Mutating a nanobody against flavin reductase

The target was flavin reductase from Eubacteriales: MDLKRLGQISDSFNLQMPKGVFLSARDEDKDNVMTIGWGSIGVMWGKPVLTVVVRYSRYTAELLKNSDVFTVSVPKAGDMKEELRICGKVSGRDMDKFEKAGLTKAQGRTVNAPVILGCETQFECKILYRQSMEPNLLDGEIDKRHYTDHDYHVFYIGEIVDCY

The starting nanobody, numbered sequentially along its chain: QVQLVETGGGLVQPGGSLKLSCAASGSTINRFFLGWYRQAPGKQRELVATMFESGFGDSEDSVKGRFTISRDNAKNTVYLQMNSLKPEDTAVYYCNAERYEDTGLDYWGQGTQVTVSS

Modelled complex:
């Protein structure tokens, strides 16, 4: 993905992210989708990257222990609200979230993870770096507001290897 | 065990405003997928507004522009600001909280009555 393309899509990505996007991962025969509302798009190490965060407790975090890829599927603004709600509420440990939310998945074109058909933009990412949050490094107000149960996030910085 | 208590309902004239509160105890609300629902007599309970864990709030089309969900994590309370009220908004309003990836566990308040009459 070139930097001109990155600039063209960054506004729509940043506007939709807080309203929800789909993060998908696969470990062997197991895959999962979850709704995320935090992340960033930019440049690191001279490469276009997505940073996503997943709480320690999420099923997707378990899948990412054994995989070096993920996808982010961005719905068109105002679209797929119910699907985002379901994928943000229920656990893939106990059910097939794709079926529960009525999502149509396809195999990623470039990475071994599913993508969500019907979304406006697909990002296929290869993880370059992952880091569990260090609580002592958090701003105290952020820690107090978001992490009272100590269920912190793991950061995943993924190179965007395909975008469509 | 999480408990939710709604307050702020009442009788109001069309065009008026009310602010509903839902106080939570037993757990912090910042980890919950939050919702306000309503149920008119003889009708099914319907979703009115939601708030994602991210802090983004969204209102359903039937009340968009009139109702706003918000939360105050320090007070462990979620709110529904209702403006430009109409008779069809008459219902019992329920607060709902669901934990992410916590199978089958969601929590409901007992509800607060909102009556909009001319």
């Amino acid at each position: 993905m070139d930097l001109k393309r990155l600039g063209q899509i960054s506004d729509s990505f940043n506007l939709q992210m807080p309203k929800g996007v789909f993060l998908s991962a696969r470990d062997e025969d197991k895959d999962n989708v979850m709704t995320i509302g935090w992340g960033s798009i930019g440049v690191m190490w001279g490469k276009p990257v997505l940073t996503v965060v997943v709480r320690y407790s999420r099923y997707t975090a378990e899948l990412l222990k054994n995989s070096d890829v993920f996808t982010v599927s961005v719905p068109k603004a105002g679209d797929m609200k119910e699907e985002l709600r379901i994928c943000g509420k229920v656990s893939g440990r106990d059910m097939d979230k794709f079926e529960k939310a009525g999502l149509t998945k396809a195999q990623g074109r470039t990475v071994n993870a599913p993508v969500i058909l019907g979304c406006e933009t697909q990002f296929e990412c290869k993880i370059l770096y992952r880091q569990s949050m260090e609580p002592n490094l958090l701003d105290g107000e952020i820690d107090k507001r978001h992490y009272t149960d100590h269920d912190y996030h793991v950061f995943y910085i993924g190179e965007i290897v395909d975008c469509y | 065990q999480v408990q939710l208590v709604e307050t702020g309902g009442g009788l109001v004239q069309p065009g008026g405003s009310l602010k509903l509160s839902c106080a939570a105890s037993g757990s912090t609300i910042n980890r919950f997928f939050l919702g306000w629902y309503r149920q008119a007599p003889g009708k099914q309970r319907e979703l009115v507004a939601t708030m994602f864990e991210s802090g983004f709030g969204d209102s359903e089309d039937s009340v968009k522009g009139r109702f706003t969900i918000s939360r105050d994590n320090a007070k462990n309370t979620v709110y529904l600001q209702m403006n430009s009220l109409k008779p069809e908004d008459t219902a019992v309003y329920y607060c709902n909280a669901e934990r992410y990836e916590d199978t089958g566990l969601d929590y409901w308040g007992q509800g607060t009555q909102v009556t909009v009459s001319s």

Structures and binding changes alike were computed, with nothing measured at the bench.

The first candidate changed Phe56 to Gln in CDR2 and Thr103 to Lys in CDR3, and was predicted to impair binding. Phe56 had rested against target Pro18 and Lys19, while Thr103 only grazed target Asp94. Losing the ring may have mattered, but the variant could not be placed reliably.

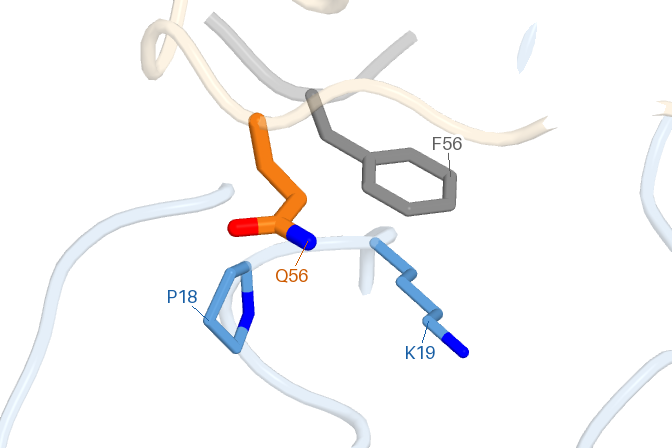
Phe56 to Gln, with the old side chain gray, the new one orange, and target Pro18 and Lys19 blue. The close-ups each come from a single predicted structure, whose polar contacts are dashed; a bond that most other predictions lack is treated as absent in the text.

Asn30 to Ser and Phe33 to Ser in CDR1, with Tyr100 to Glu in CDR3, were expected to reduce affinity. Asn30 had hydrogen-bonded to the backbone of target Arg145, and both rings had leaned on target Lys89. The new binding geometry was too uncertain to interpret.

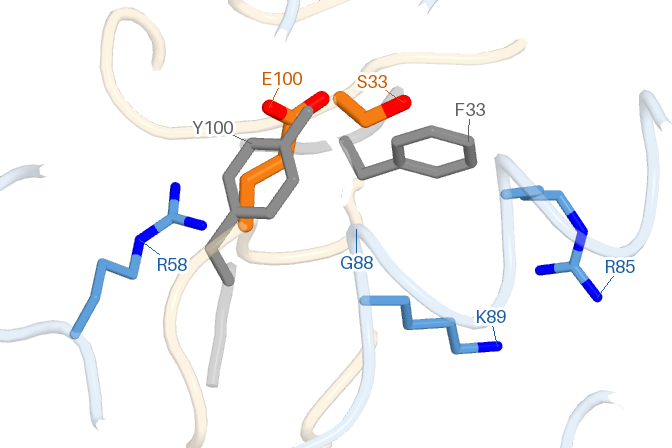
Tyr100 to Glu and Phe33 to Ser, near target Arg58, Arg85 and Lys89.

With Ser54 to Ala, Arg99 to Asn and Tyr100 to Ser, the modelled interaction got much weaker. These removed Ser54's hydroxyl, from a residue hydrogen-bonded to the target's Pro18 backbone, and the ring lying against target Arg58, Gly88 and Lys89. No dependable arrangement emerged.

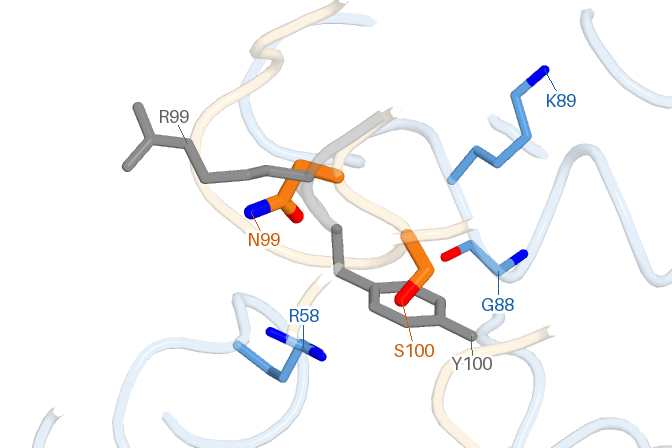
Tyr100 to Ser and Arg99 to Asn, overlaid on the earlier pose beside target Arg58, Gly88 and Lys89.

Arg99 to Lys, Tyr100 to Gly and Thr103 to Leu were predicted to impair binding, leaving the starting design as the incumbent. Glycine kept only a trace of tyrosine's contact with target Gly88 and Lys89, and neither other replacement engaged steadily. The lost packing was a plausible cause.

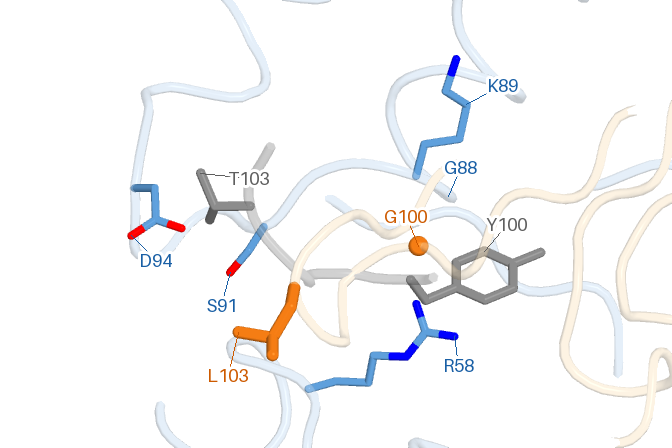
Tyr100 to Gly and Thr103 to Leu, near target Arg58, Lys89 and Asp94.

Thr50 to Asp in CDR2, with Tyr100 to Glu, was expected to enhance affinity, and this candidate became the incumbent. Asp50 turned a glancing contact with target Arg85 into a salt bridge. Glu100 formed another with target Arg58 and lay against Val90 and Ser91. Pairing acids with these arginines probably helped, though neither mutation was tested alone.

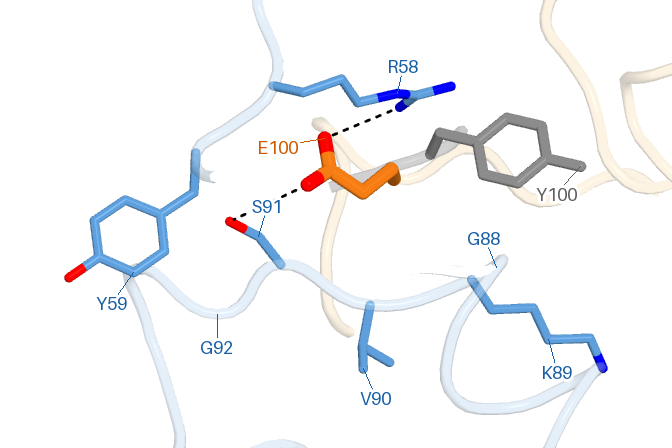
Tyr100 to Glu, near target Arg58, Val90 and Ser91.

Asn30 to Tyr and Phe56 to Ser made the modelled interaction far weaker. Tyr30 gained hydrogen bonds to target Thr148 and Asp149, but binder Arg31 stopped packing against that aspartate. Ser56 offered only a backbone hydrogen bond to target Pro18, where the ring had covered Pro18 and Lys19. The new bonds apparently could not repay the lost packing.

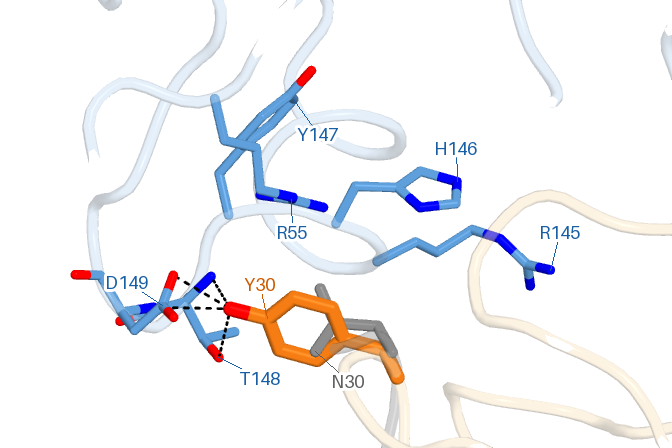
Asn30 to Tyr, near target His146, Thr148 and Asp149.

Asn30 to Thr with Glu100 to Phe was predicted to impair binding. Thr30 stayed against target His146. Phe100 touched target Arg58, Gly88 and Lys89, as the original tyrosine had, but a neutral ring cannot form a salt bridge, which may explain the decline.

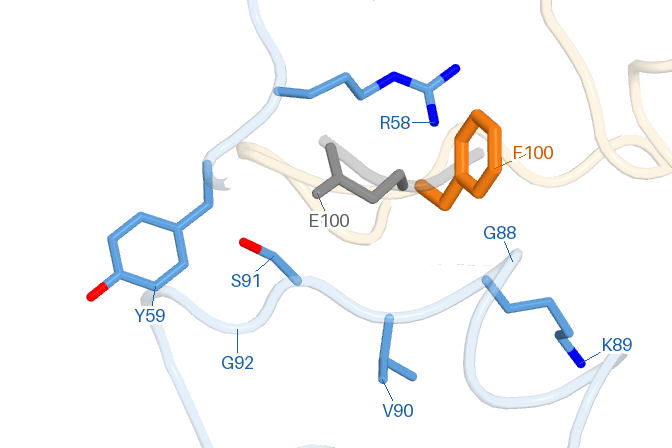
Glu100 to Phe, near target Arg58, Gly88 and Lys89.

A large drop in affinity was expected from Phe33 to Ile and Glu100 to Tyr. Ile33 kept contact with target Lys89 but lost Arg85. Tyr100 gained a hydrogen bond to target Lys97 while giving up the charge pairing with Arg58, seemingly a poor trade.

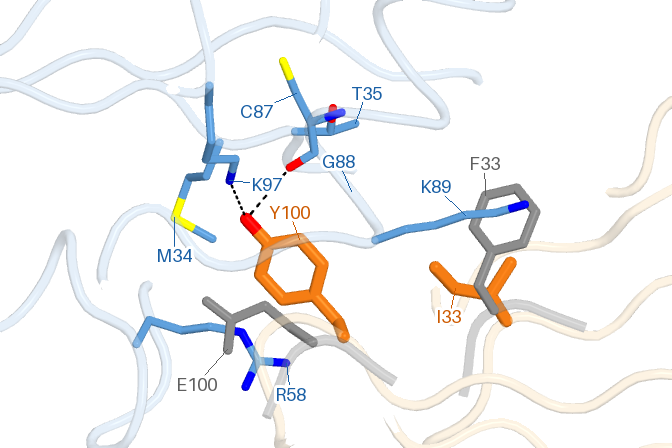
Glu100 to Tyr and Phe33 to Ile, near target Arg58, Lys89 and Lys97.

Arg31 to Tyr, Asp50 to Ser and Arg99 to Tyr were predicted to impair binding severely. Arg31, in CDR1, had formed salt bridges with target Asp149 and Asp151, as Asp50 had with target Arg85. Neither replacement held a lasting contact, and Tyr99 merely brushed target Lys89. The nanobody shifted, suggesting that those charge pairs had anchored it.

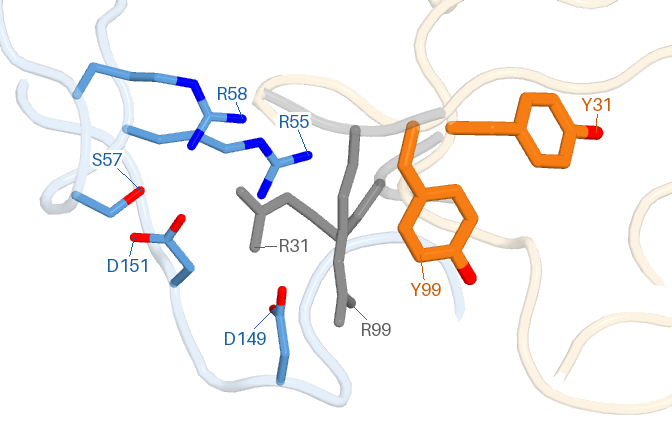
Arg31 to Tyr and Arg99 to Tyr, with target Arg55, Asp149 and Asp151.

Phe56 to Tyr, made alone, strengthened the modelled interaction and was carried forward. Tyrosine sat against target Pro18 and Lys19 just as phenylalanine had. The gain belonged to this mutation, but the contacts did not reveal why the hydroxyl helped.

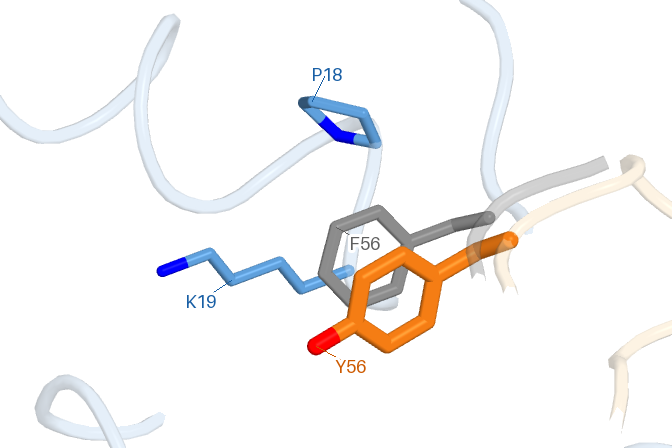
Phe56 to Tyr, beside target Pro18 and Lys19.

Asn30 to Thr, Ser54 to Tyr and Glu98 to Val were predicted to improve binding and entered the incumbent. Tyr54 kept serine's backbone hydrogen bond to target Trp38, spread across target Thr35 through Trp38, and hydrogen-bonded to the backbone of Lys19. Thr30 gained a hydrogen bond to target Thr148, while Val98 gave up a salt bridge with target Lys89. The ring's broader footprint may have helped outweigh that loss.

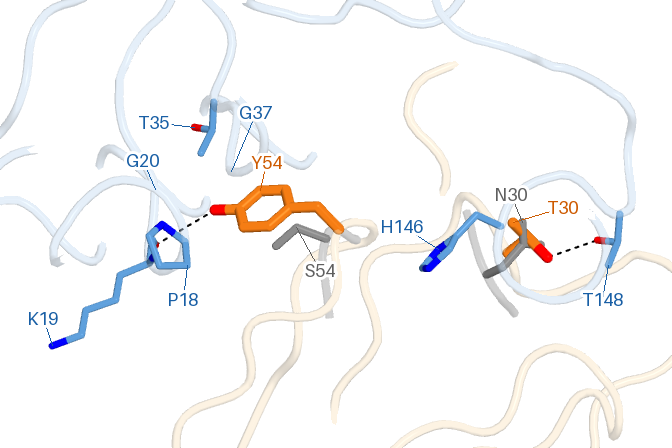
Ser54 to Tyr and Asn30 to Thr, near target Lys19, Thr35, Gly37 and Thr148.

Phe52 to Gly and Glu100 to Pro were expected to reduce affinity sharply. Glycine had no side chain to replace the ring against target Thr35, Leu84 and Arg85. Pro100 touched target Lys89 and made a backbone hydrogen bond with Ser91, but lost the Arg58 salt bridge. Either loss could have contributed.

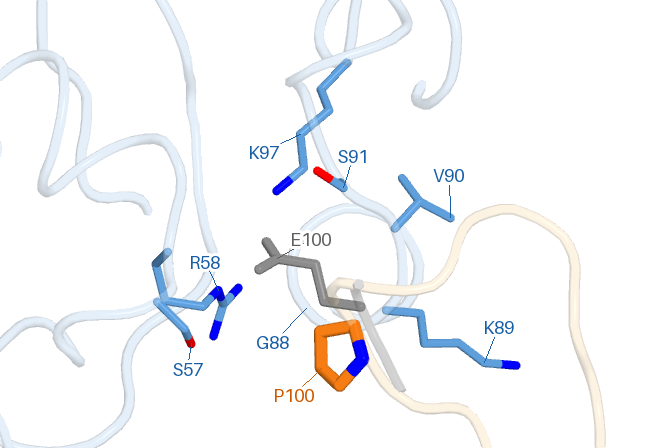
Glu100 to Pro, near target Arg58, Lys89 and Ser91.

Reverting Asp50 to Thr, Tyr54 to Ser and Glu100 to Tyr left the modelled interaction much weaker. The salt bridges these acids had made to target Arg85 and Arg58 disappeared, and Ser54 reached only target Gly37 and Trp38. This supported the value of the three incumbent residues as a group.

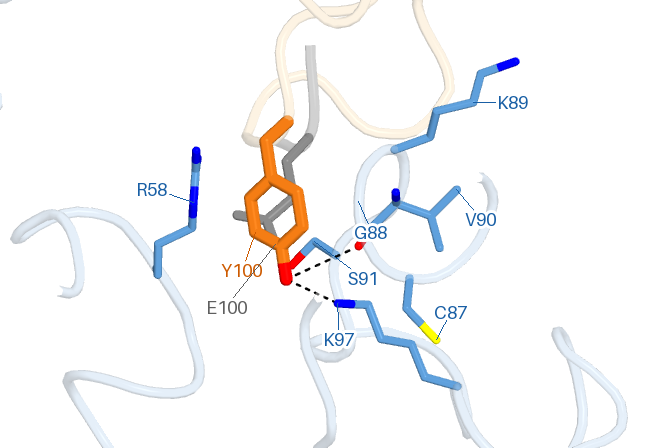
Glu100 to Tyr, near target Arg58, Val90 and Ser91.

Asp50 to Ile and Tyr56 to Leu were predicted to impair binding greatly. Ile50 still touched target Arg85 but could not complement its charge, and Leu56 held target Pro18 without Lys19. The nanobody also moved, losing CDR1 hydrogen bonds to target Thr148 and Ser57.

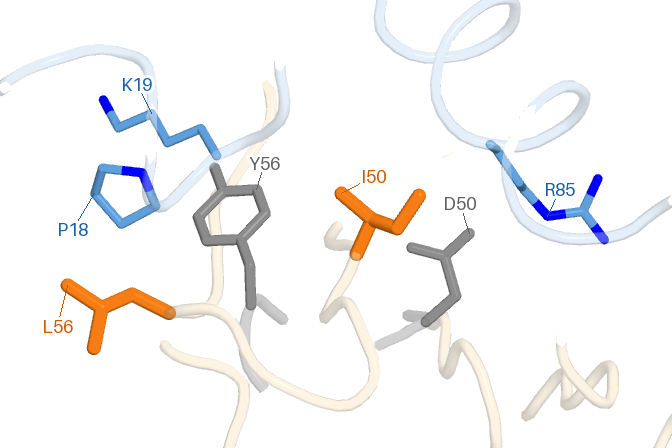
Tyr56 to Leu and Asp50 to Ile, near target Pro18, Lys19 and Arg85.

Thr28 to Ser, Phe33 to Ser and Phe52 to Met were expected to enhance affinity, and all were kept. Met52 left target Thr35 and Leu84 to lie along Arg85, Gly88 and Lys89. Ser33 retained target Lys89 but not Arg85, and Ser28 lost a hydrogen bond to target Thr148. Binder Tyr54 gained packing against target Lys19 and Gly20, so replacing two rigid rings may have let the loops settle more closely.

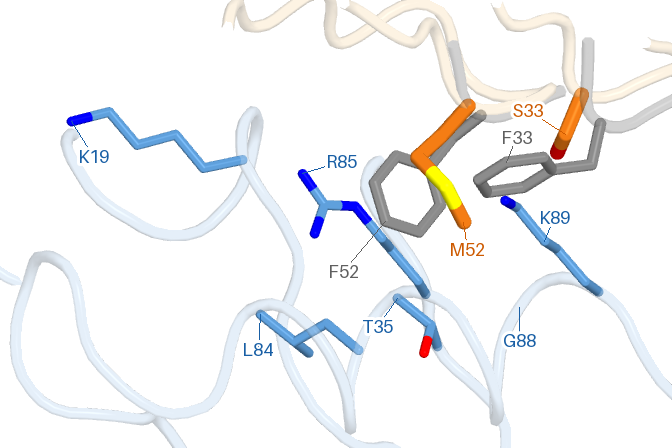
Phe52 to Met and Phe33 to Ser, near target Arg85, Gly88 and Lys89.

After Arg31 to Leu, Ser33 to Arg and Tyr56 to Arg, the modelled interaction was far weaker. The mutations removed the partner of target Asp149 and Asp151 and put positive charges at positions that had faced target Lys89 and Lys19. Repulsion was plausible, but there was no trustworthy structure to check.

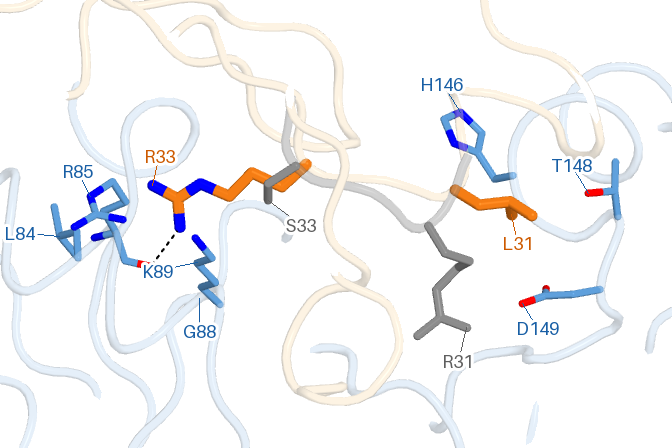
Arg31 to Leu and Ser33 to Arg, near target Arg85, Lys89 and Asp149.

Tyr56 to Trp and Arg99 to Lys were expected to reduce affinity greatly. Trp56 met target Pro18 but no longer Lys19, and binder Tyr54 lost target Gly20. Position 99 hardly reached target Lys89 either way, making the bulkier ring the likelier cause.

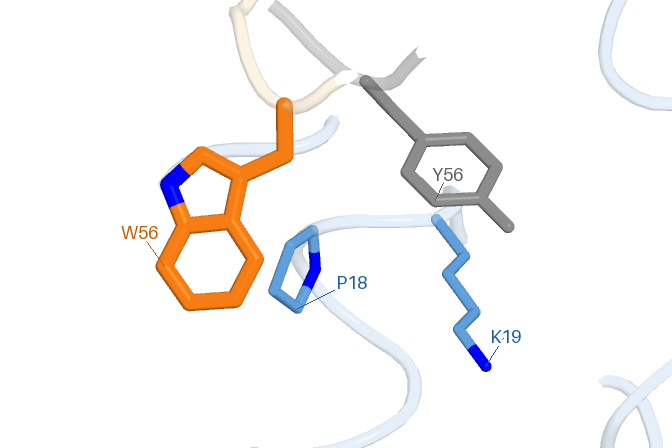
Tyr56 to Trp, beside target Pro18 and Lys19.

The best design was the incumbent carrying Ser28, Thr30, Ser33, Asp50, Met52, Tyr54, Tyr56, Val98 and Glu100. Its interface was modelled with confidence, and it was predicted to bind far better than the start.

Its sequence: QVQLVETGGGLVQPGGSLKLSCAASGSSITRFSLGWYRQAPGKQRELVADMMEYGYGDSEDSVKGRFTISRDNAKNTVYLQMNSLKPEDTAVYYCNAVREEDTGLDYWGQGTQVTVSS

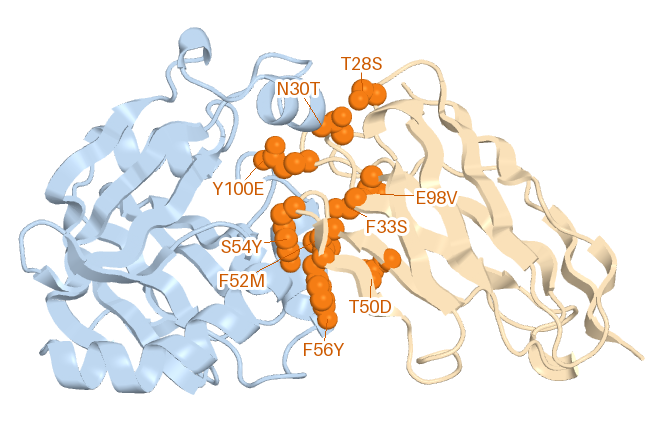
The final complex, with the target pale blue, the binder pale orange and the mutated side chains as orange spheres.

The predictions favored a binder that answered this target's basic surface with acids: Asp50 and Glu60 at target Arg85, Glu53 at target Arg55 and Arg58, Asp58 at target Lys81, and Glu100 at target Arg58. Of these, only positions 50 and 100 were varied. The target's acidic Asp149 and Asp151 suited binder Arg31, despite the target arginines nearby.

For packing, they favored Tyr54 across the target's Lys19, Gly20, Thr35, Gly37 and Trp38, and Tyr56 against both target Pro18 and Lys19. Flexible Met52 with small Ser33 suited the target helix bearing Arg85 and Lys89. Only Tyr56 was tested in isolation, so the other preferences rested on combinations. The predictions argued against neutralizing binder positions 31, 50 or 100, stripping the side chain from 52, or giving 56 a residue that lost contact with target Lys19, even when new hydrogen bonds appeared in exchange.